The site on GTP cyclohydrolase I from Lactobacillaceae posed a mixed chemical problem: a binder had to cover nonpolar side chains while accommodating nearby charges and exposed strand backbone. All structures and binding outcomes described here were computed, and none was tested experimentally.

Target sequence: MFQAGYGRYATYGVIAVLPGEIIDSIWHIIDRNLQGVVPLQNMLNFNLGEKEGKLTITFTEADNAAIKITFDLPYSWNEEFPKEVLAYDDGRSQTILLPSEAS

Starting nanobody (VHH): EVQLVESGGGLVQTGGSLRLSCTASGSISSFVFMGWYRQVPGTQYELVAGINSEGSTYYEDSVKGRFTISRDNAKNTLYLQMNSLKPEDTGMYYCAGLLTRGGDVSWGQGTQVTVSS

The two are predicted to dock like this:
């Protein structure tokens, strides 16, 4: 799941609320920090939070609730950031989306 | 840079036990996730057991109830207690840790576990 080289997208809803560098950071987390380190399901959860004024991103998966990994990012927290985004791999393309867009 | 060194591998009979250790050159509290991985020659690495910074643990289904991951922050050491060993547990076992700040995954060089019938 989430092999590099497939088409990668973000929904309009995500692009409207997250800067491109943060969207890119989610793909880098998948590629460099998660791939080969934990088993990846086809739907990944990323919770966005704040620590000392800086963005944090917490990775979780529904089927592996014991796997919970928090990354500190160098970007300033913005209260208008979504609290959660998803990454979905349907076997053809990979998309970052809001939870409201998954239903 | 934090370096990881595994030890405790060896030859053991089916049904036996081993305890693997992974000692860090720095504080293991810097890792947001640590894990034990194994590779059988000709296969990809698989996560056998993992532990996050909050102490929550993950186990692959084939080792649940037989293996226990733990860590001792005072000794900067991650452990894997392996009980009821089977020949299919044979492989090279690696320790790895994931840092939150700017780092890639740190890997050890591995320790061999061989389970004979």
């Amino acid at each position: 799941m989430f092999q590099a080289g497939y088409g990668r997208y973000a929904t309009y809803g995500v692009i409207a609320v997250l800067p491109g560098e943060i969207i890119d950071s989610i793909w880098h987390i998948i590629d460099r920090n998660l791939q080969g380190v934990v088993p990846l399901q086809n739907m990944l959860n990323f919770n966005l939070g704040e620590k000392e004024g800086k963005l944090t991103i917490t990775f979780t998966e529904a089927d592996n609730a014991a796997i919970k990994i928090t990354f500190d990012l160098p970007y300033s927290w913005n209260e208008e950031f979504p609290k959660e985004v998803l990454a979905y791999d349907d076997g053809r393309s990979q998309t970052i989306l809001l939870p409201s867009e998954a239903s | 840079e934090v370096q990881l060194v595994e030890s405790g591998g060896g030859l053991v009979q089916t049904g036996g036990s081993l305890r693997l250790s992974c000692t860090a050159s720095g504080s293991i509290s810097s890792f947001v996730f640590m894990g034990w991985y194994r590779q059988v020659p000709g296969t990809q690495y698989e996560l056998v057991a993992g532990i996050n910074s909050e102490g929550s643990t993950y186990y692959e289904d084939s080792v649940k109830g037989r293996f226990t991951i733990s860590r001792d922050n005072a000794k900067n050491t991650l452990y894997l207690q392996m009980n009821s060993l089977k020949p299919e547990d044979t492989g090279m076992y690696y320790c790895a840790g994931l840092l939150t700040r700017g780092g890639d995954v740190s890997w050890g060089q591995g320790t061999q576990v061989t389970v004979s019938s």

Residues were numbered sequentially along each chain, without an antibody numbering scheme. All mutations were in the binder, and each design was built on and compared with the best so far, the working design.

The first design combined F to A at position 33 in CDR1 with R to K at position 101 in CDR3. F33 had rested against target V37, V38 and I69, while R101 formed a salt bridge with target D72 near the like charge of K51. The pair was predicted to bind far more weakly. No reliable pose emerged; losing the ring was a plausible cause, since lysine preserved the charge.

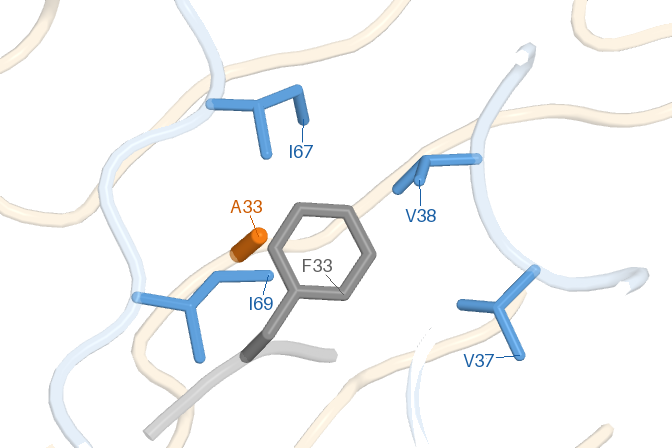
F to A at binder position 33 beside target V37, V38, I67 and I69, with the old side chain gray, the new one orange and target residues blue. Here and below, any dashes link polar atoms that lie close in one sampled model; some don't hold up in repeat predictions, and the text doesn't count them.

N to I at position 52 replaced a CDR2 residue that grazed target A66 and K68. The mutation was predicted to be harmful. Isoleucine reached target I67, but binder L47 left target V38 and binder E54 lost its salt bridge to target K68, probably outweighing the gain.

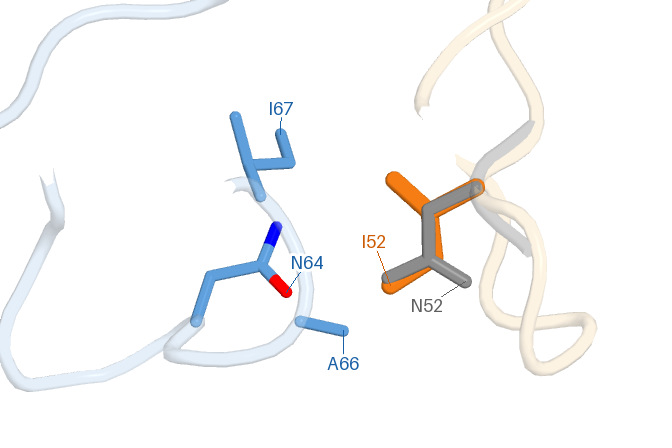
N to I at position 52 near target N64, A66 and I67, with the old binder overlaid on the new pose.

F to L at position 33 and R to V at position 101 replaced the ring on the target's nonpolar patch and the partner of target D72. Predicted binding was much worse. The model found no dependable pose, leaving the two effects unresolved.

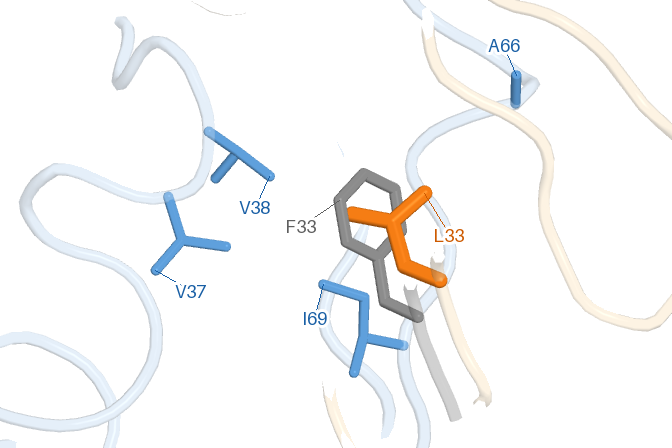
F to L at position 33 beside target V37, V38, A66 and I69.

Next came Y to V at position 58 in CDR2 and D to F at position 104 in CDR3. Y58 had lain against target N64 and I67, and D104 had brushed target R32 and N33. This design was predicted to bind more weakly. Its placement was uncertain, so contacts offered no explanation.

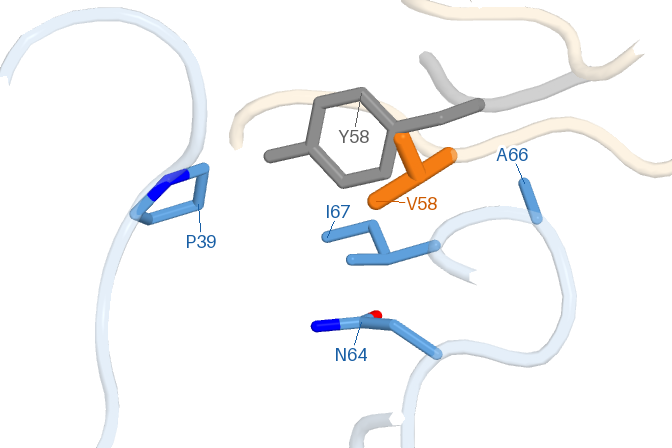
Y to V at position 58 near target P39, N64, A66 and I67.

F to L at position 33 was then paired with Y to E at position 58, replacing the rings over target V37, V38 and I69 and over N64 and I67. The combination was predicted to be very harmful. No trustworthy pose resulted, perhaps because too much nonpolar surface had been removed.

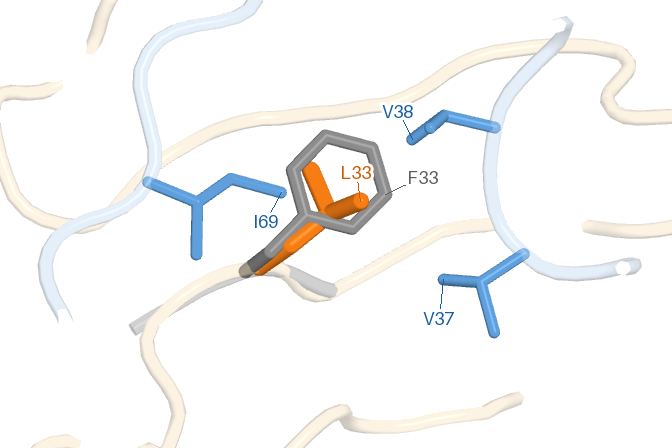
F to L at position 33 beside target V37, V38 and I69, with the variant overlaid on the earlier pose.

T to R at position 100 altered a CDR3 residue hydrogen-bonded to the backbone of target T70 and D72. Predicted to bind more tightly, this became the working design. Arginine lay along both residues, made a backbone-to-backbone hydrogen bond with D72 and added a salt bridge to it. These gains apparently outweighed the proximity of target K51.

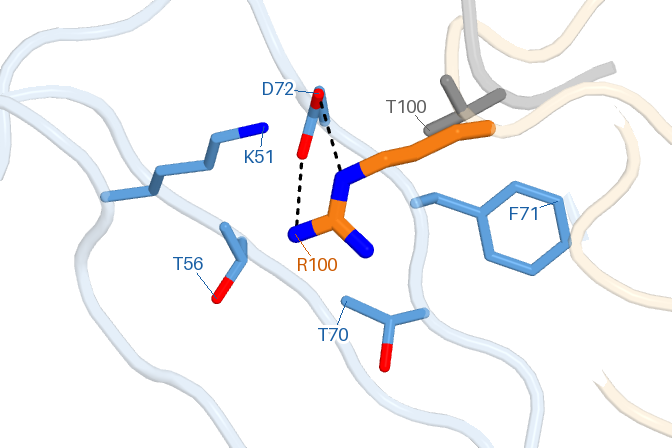
T to R at position 100 among target K51, T56, T70, F71 and D72.

F to I at position 33 accompanied T to S at position 57 in CDR2. F33 had covered target V37, V38 and I69, whereas T57 only skimmed A66. The design was predicted to bind far worse. The pose moved: I33 met target I67, S57 had no stable partner, and binder E54 and Y58 lost their earlier contacts. Isoleucine may have been a poor substitute for a flat ring.

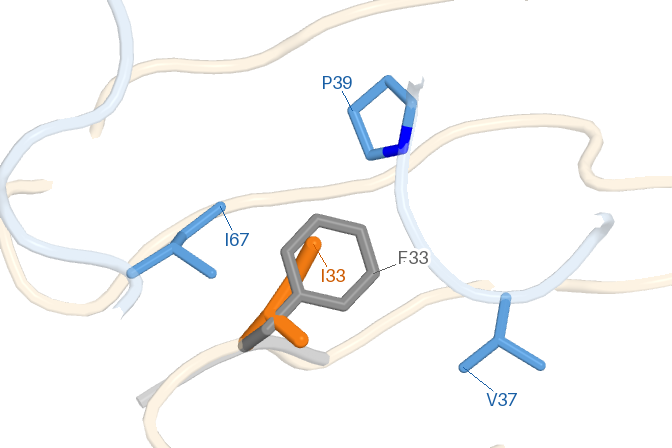
F to I at position 33 near target V37, P39 and I67, with the old binder overlaid on the new pose.

V to A at position 32 in CDR1 came with L to S at position 99 in CDR3. V32 had pressed against target I69, and L99 had grazed F71. Together they were predicted to be helpful, and both were carried forward. A32 only brushed target I69 and T70, and S99 remained marginal to F71, so contacts did not explain the gain.

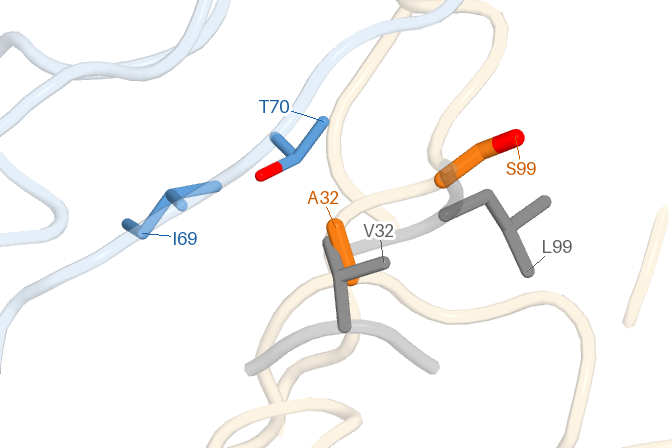
V to A at position 32 and L to S at position 99, with target I69 and T70.

F to Y at position 33 and Y to V at position 58 changed the rings contacting target V38 and I69, and N64 and I67, respectively. The result was predicted to bind worse. Y33 kept those contacts and added target V37, but V58 scarcely reached its neighbors and binder L47 left target V38. The shorter side chain at 58 was a likely contributor, though not isolated.

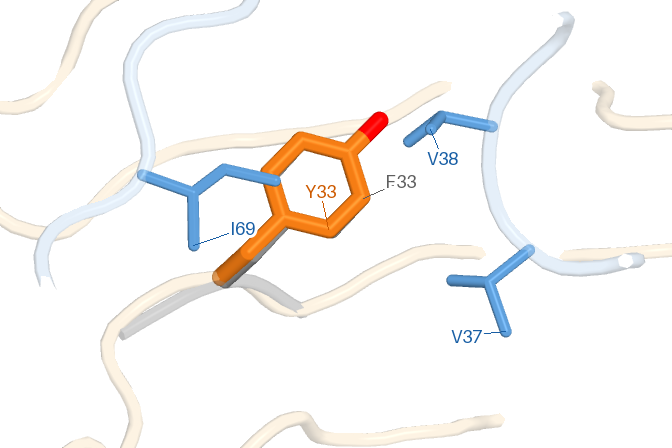
F to Y at position 33 beside target V37, V38 and I69.

Y to F at position 58 was combined with G to K at position 103 in CDR3. Y58 had contacted target N64 and I67, and the G103 backbone had hydrogen-bonded to target N33. Much weaker binding was predicted. In a shifted pose, F58 met target P39, K103 lost the hydrogen bond, and binder F33 left target I69. Either the missing hydroxyl or the added bulk could have been responsible.

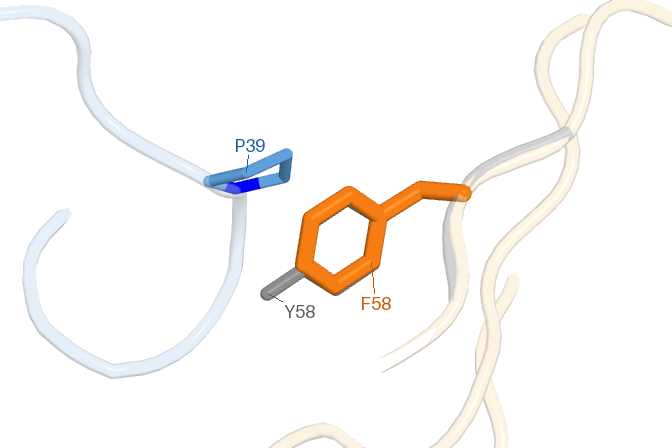
Y to F at position 58 near target P39, with the old binder overlaid on the new pose.

G to D at position 102 and G to Y at position 103 replaced one glycine skimming target N33 and F71 and another hydrogen-bonded to N33. These mutations were predicted to be harmful. D102 found no lasting partner, while Y103 lay against target H28, I29 and N33 without the hydrogen bond. The loop may have depended on glycine's conformational freedom.

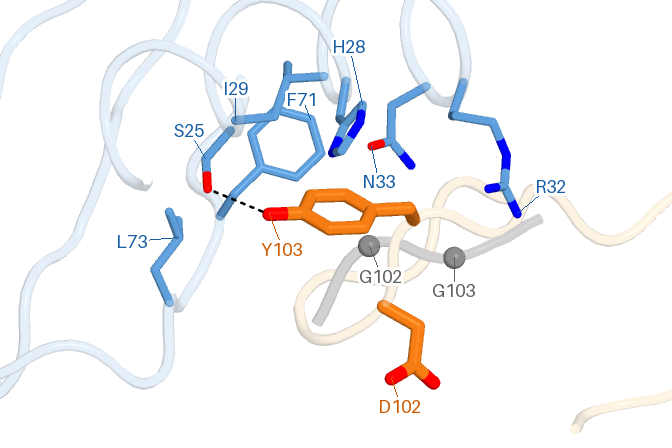
G to D at position 102 and G to Y at position 103 near target H28, I29, R32, N33 and F71.

R to S at position 101 replaced a residue that by then only grazed target D72. It was predicted to be harmless, without clear benefit, and was not kept. Serine was equally peripheral, and the binder G102 backbone gained a hydrogen bond to target N33. With R100 engaging D72, the neighboring arginine was probably dispensable.

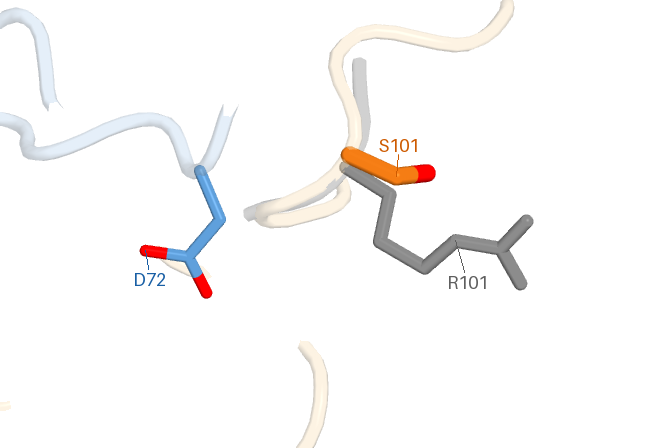
R to S at position 101 beside target D72.

A to I at position 32 and Y to A at position 58 altered a light contact with target I69 and T70 and a firm one with N64 and I67. This design was predicted to bind far more weakly. I32 nestled against target I69 and F71, but A58 hardly reached the target and binder L47 left target V38. Losing the ring, crowding at 32, or both may have contributed.

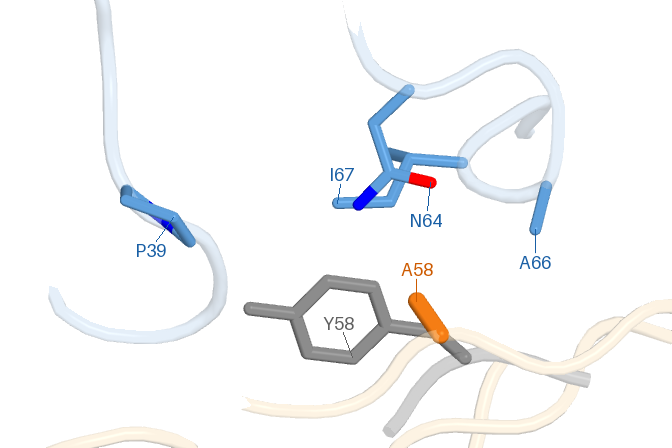
Y to A at position 58 near target P39, N64, A66 and I67.

T to A at position 57 was made with L to I at position 98 in CDR3. T57 had brushed target A66, and L98 had sat against target N33, I69 and F71. The pair was predicted to bind better and entered the working design. A57 stayed peripheral, whereas I98 added target V37, suggesting a better fit for its branched shape. Binder V105 switched from target V37 to N33, and binder L47 left target V38.

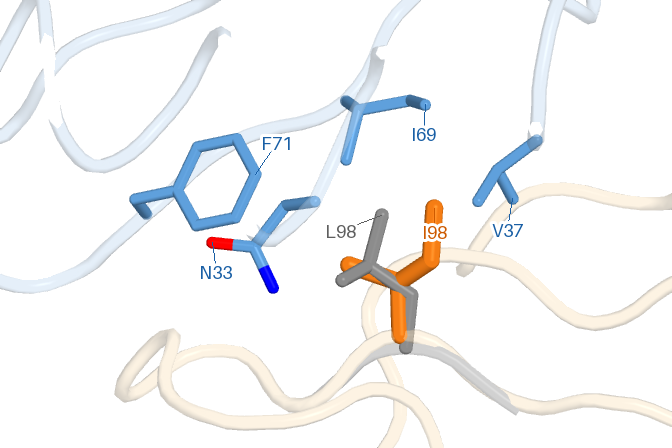
L to I at position 98 among target N33, V37, I69 and F71.

S to G at position 56 removed a CDR2 side chain lying against target A65 and A66. Predicted binding was essentially unchanged, and serine was retained. Glycine barely reached A66, but binder E54 settled against target K68, possibly compensating, and binder N52 moved its backbone hydrogen bond from target K68 to A66.

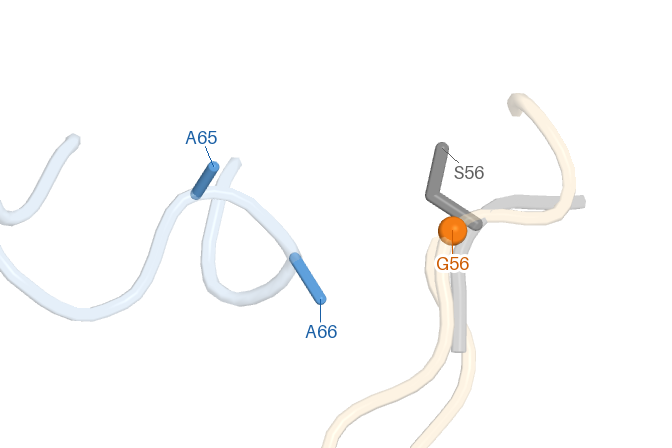
S to G at position 56 beside target A65 and A66.

I to L at position 98 reverted the residue contacting target N33, V37, I69 and F71. The reversion was predicted to bind worse. Leucine lost target V37, although binder F33 and V105 regained it and L47 returned to V38. This single mutation supported a preference for isoleucine, probably through shape, since the two are isomers.

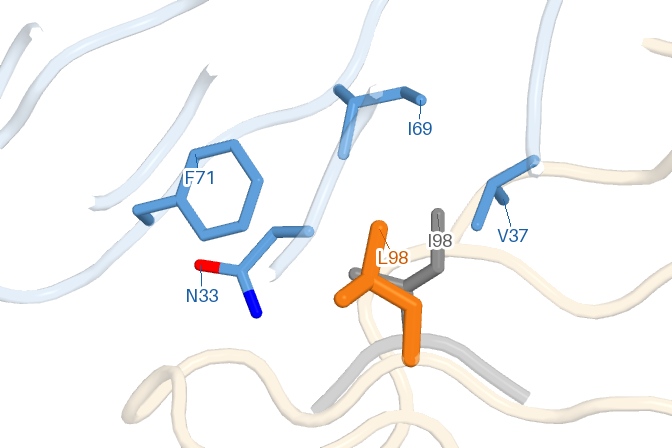
I to L at position 98 among target N33, V37, I69 and F71.

F to M at position 33 was joined by G to E at position 50 in CDR2. F33 had covered target V38, I67 and I69, and G50 had skimmed A66. The pair was predicted to be strongly harmful. The binder shifted, M33 traded target I69 for V37, E50 met target P39, and the links from binder N52 and E54 to target K68 disappeared. A charged side chain beside the nonpolar patch may have forced the rearrangement.

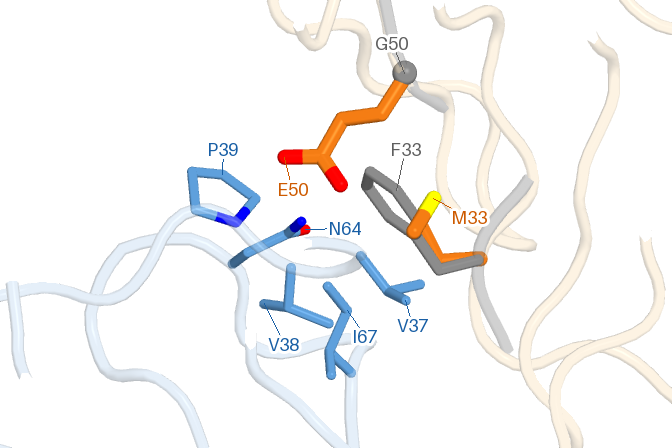
F to M at position 33 and G to E at position 50 near target V37, V38, P39, N64 and I67, with the old binder overlaid on the new pose.

The best design overall carried A32, A57, I98, S99 and R100. It was predicted to bind far more tightly than the starting nanobody, with a confidently modelled interface.

Final sequence: EVQLVESGGGLVQTGGSLRLSCTASGSISSFAFMGWYRQVPGTQYELVAGINSEGSAYYEDSVKGRFTISRDNAKNTLYLQMNSLKPEDTGMYYCAGISRRGGDVSWGQGTQVTVSS

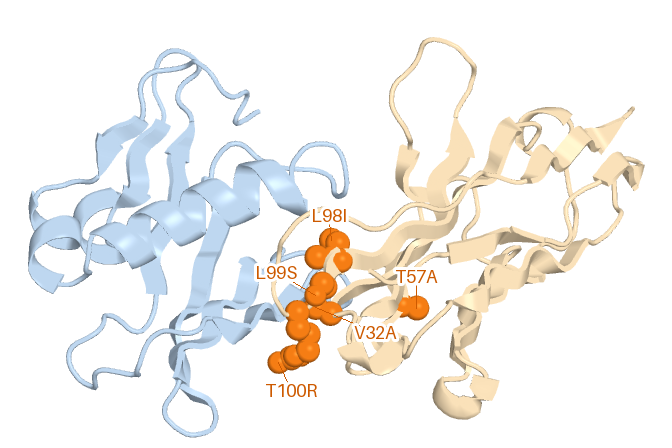
The final complex, with the target pale blue, the binder pale orange and side chains differing from the start as orange spheres.

The predictions favored a nonpolar center, with binder F33 over target V38, I67 and I69, Y58 against N64 and I67, and I98 among N33, V37, I69 and F71. Every design replacing F33 or Y58 fared worse, although each carried another mutation. Around this center, they favored binder R100 paired with target D72, N52 and E54 engaging the backbone and charge of target K68, and framework Y37 hydrogen-bonded to the backbone of target V37. Small residues suited binder positions 32, 57 and 99, while 56 and 101 tolerated trimming. The predictions argued against losing either ring, placing isoleucine at 52, or, less certainly, filling the glycine positions 50, 102 and 103 with large or charged side chains.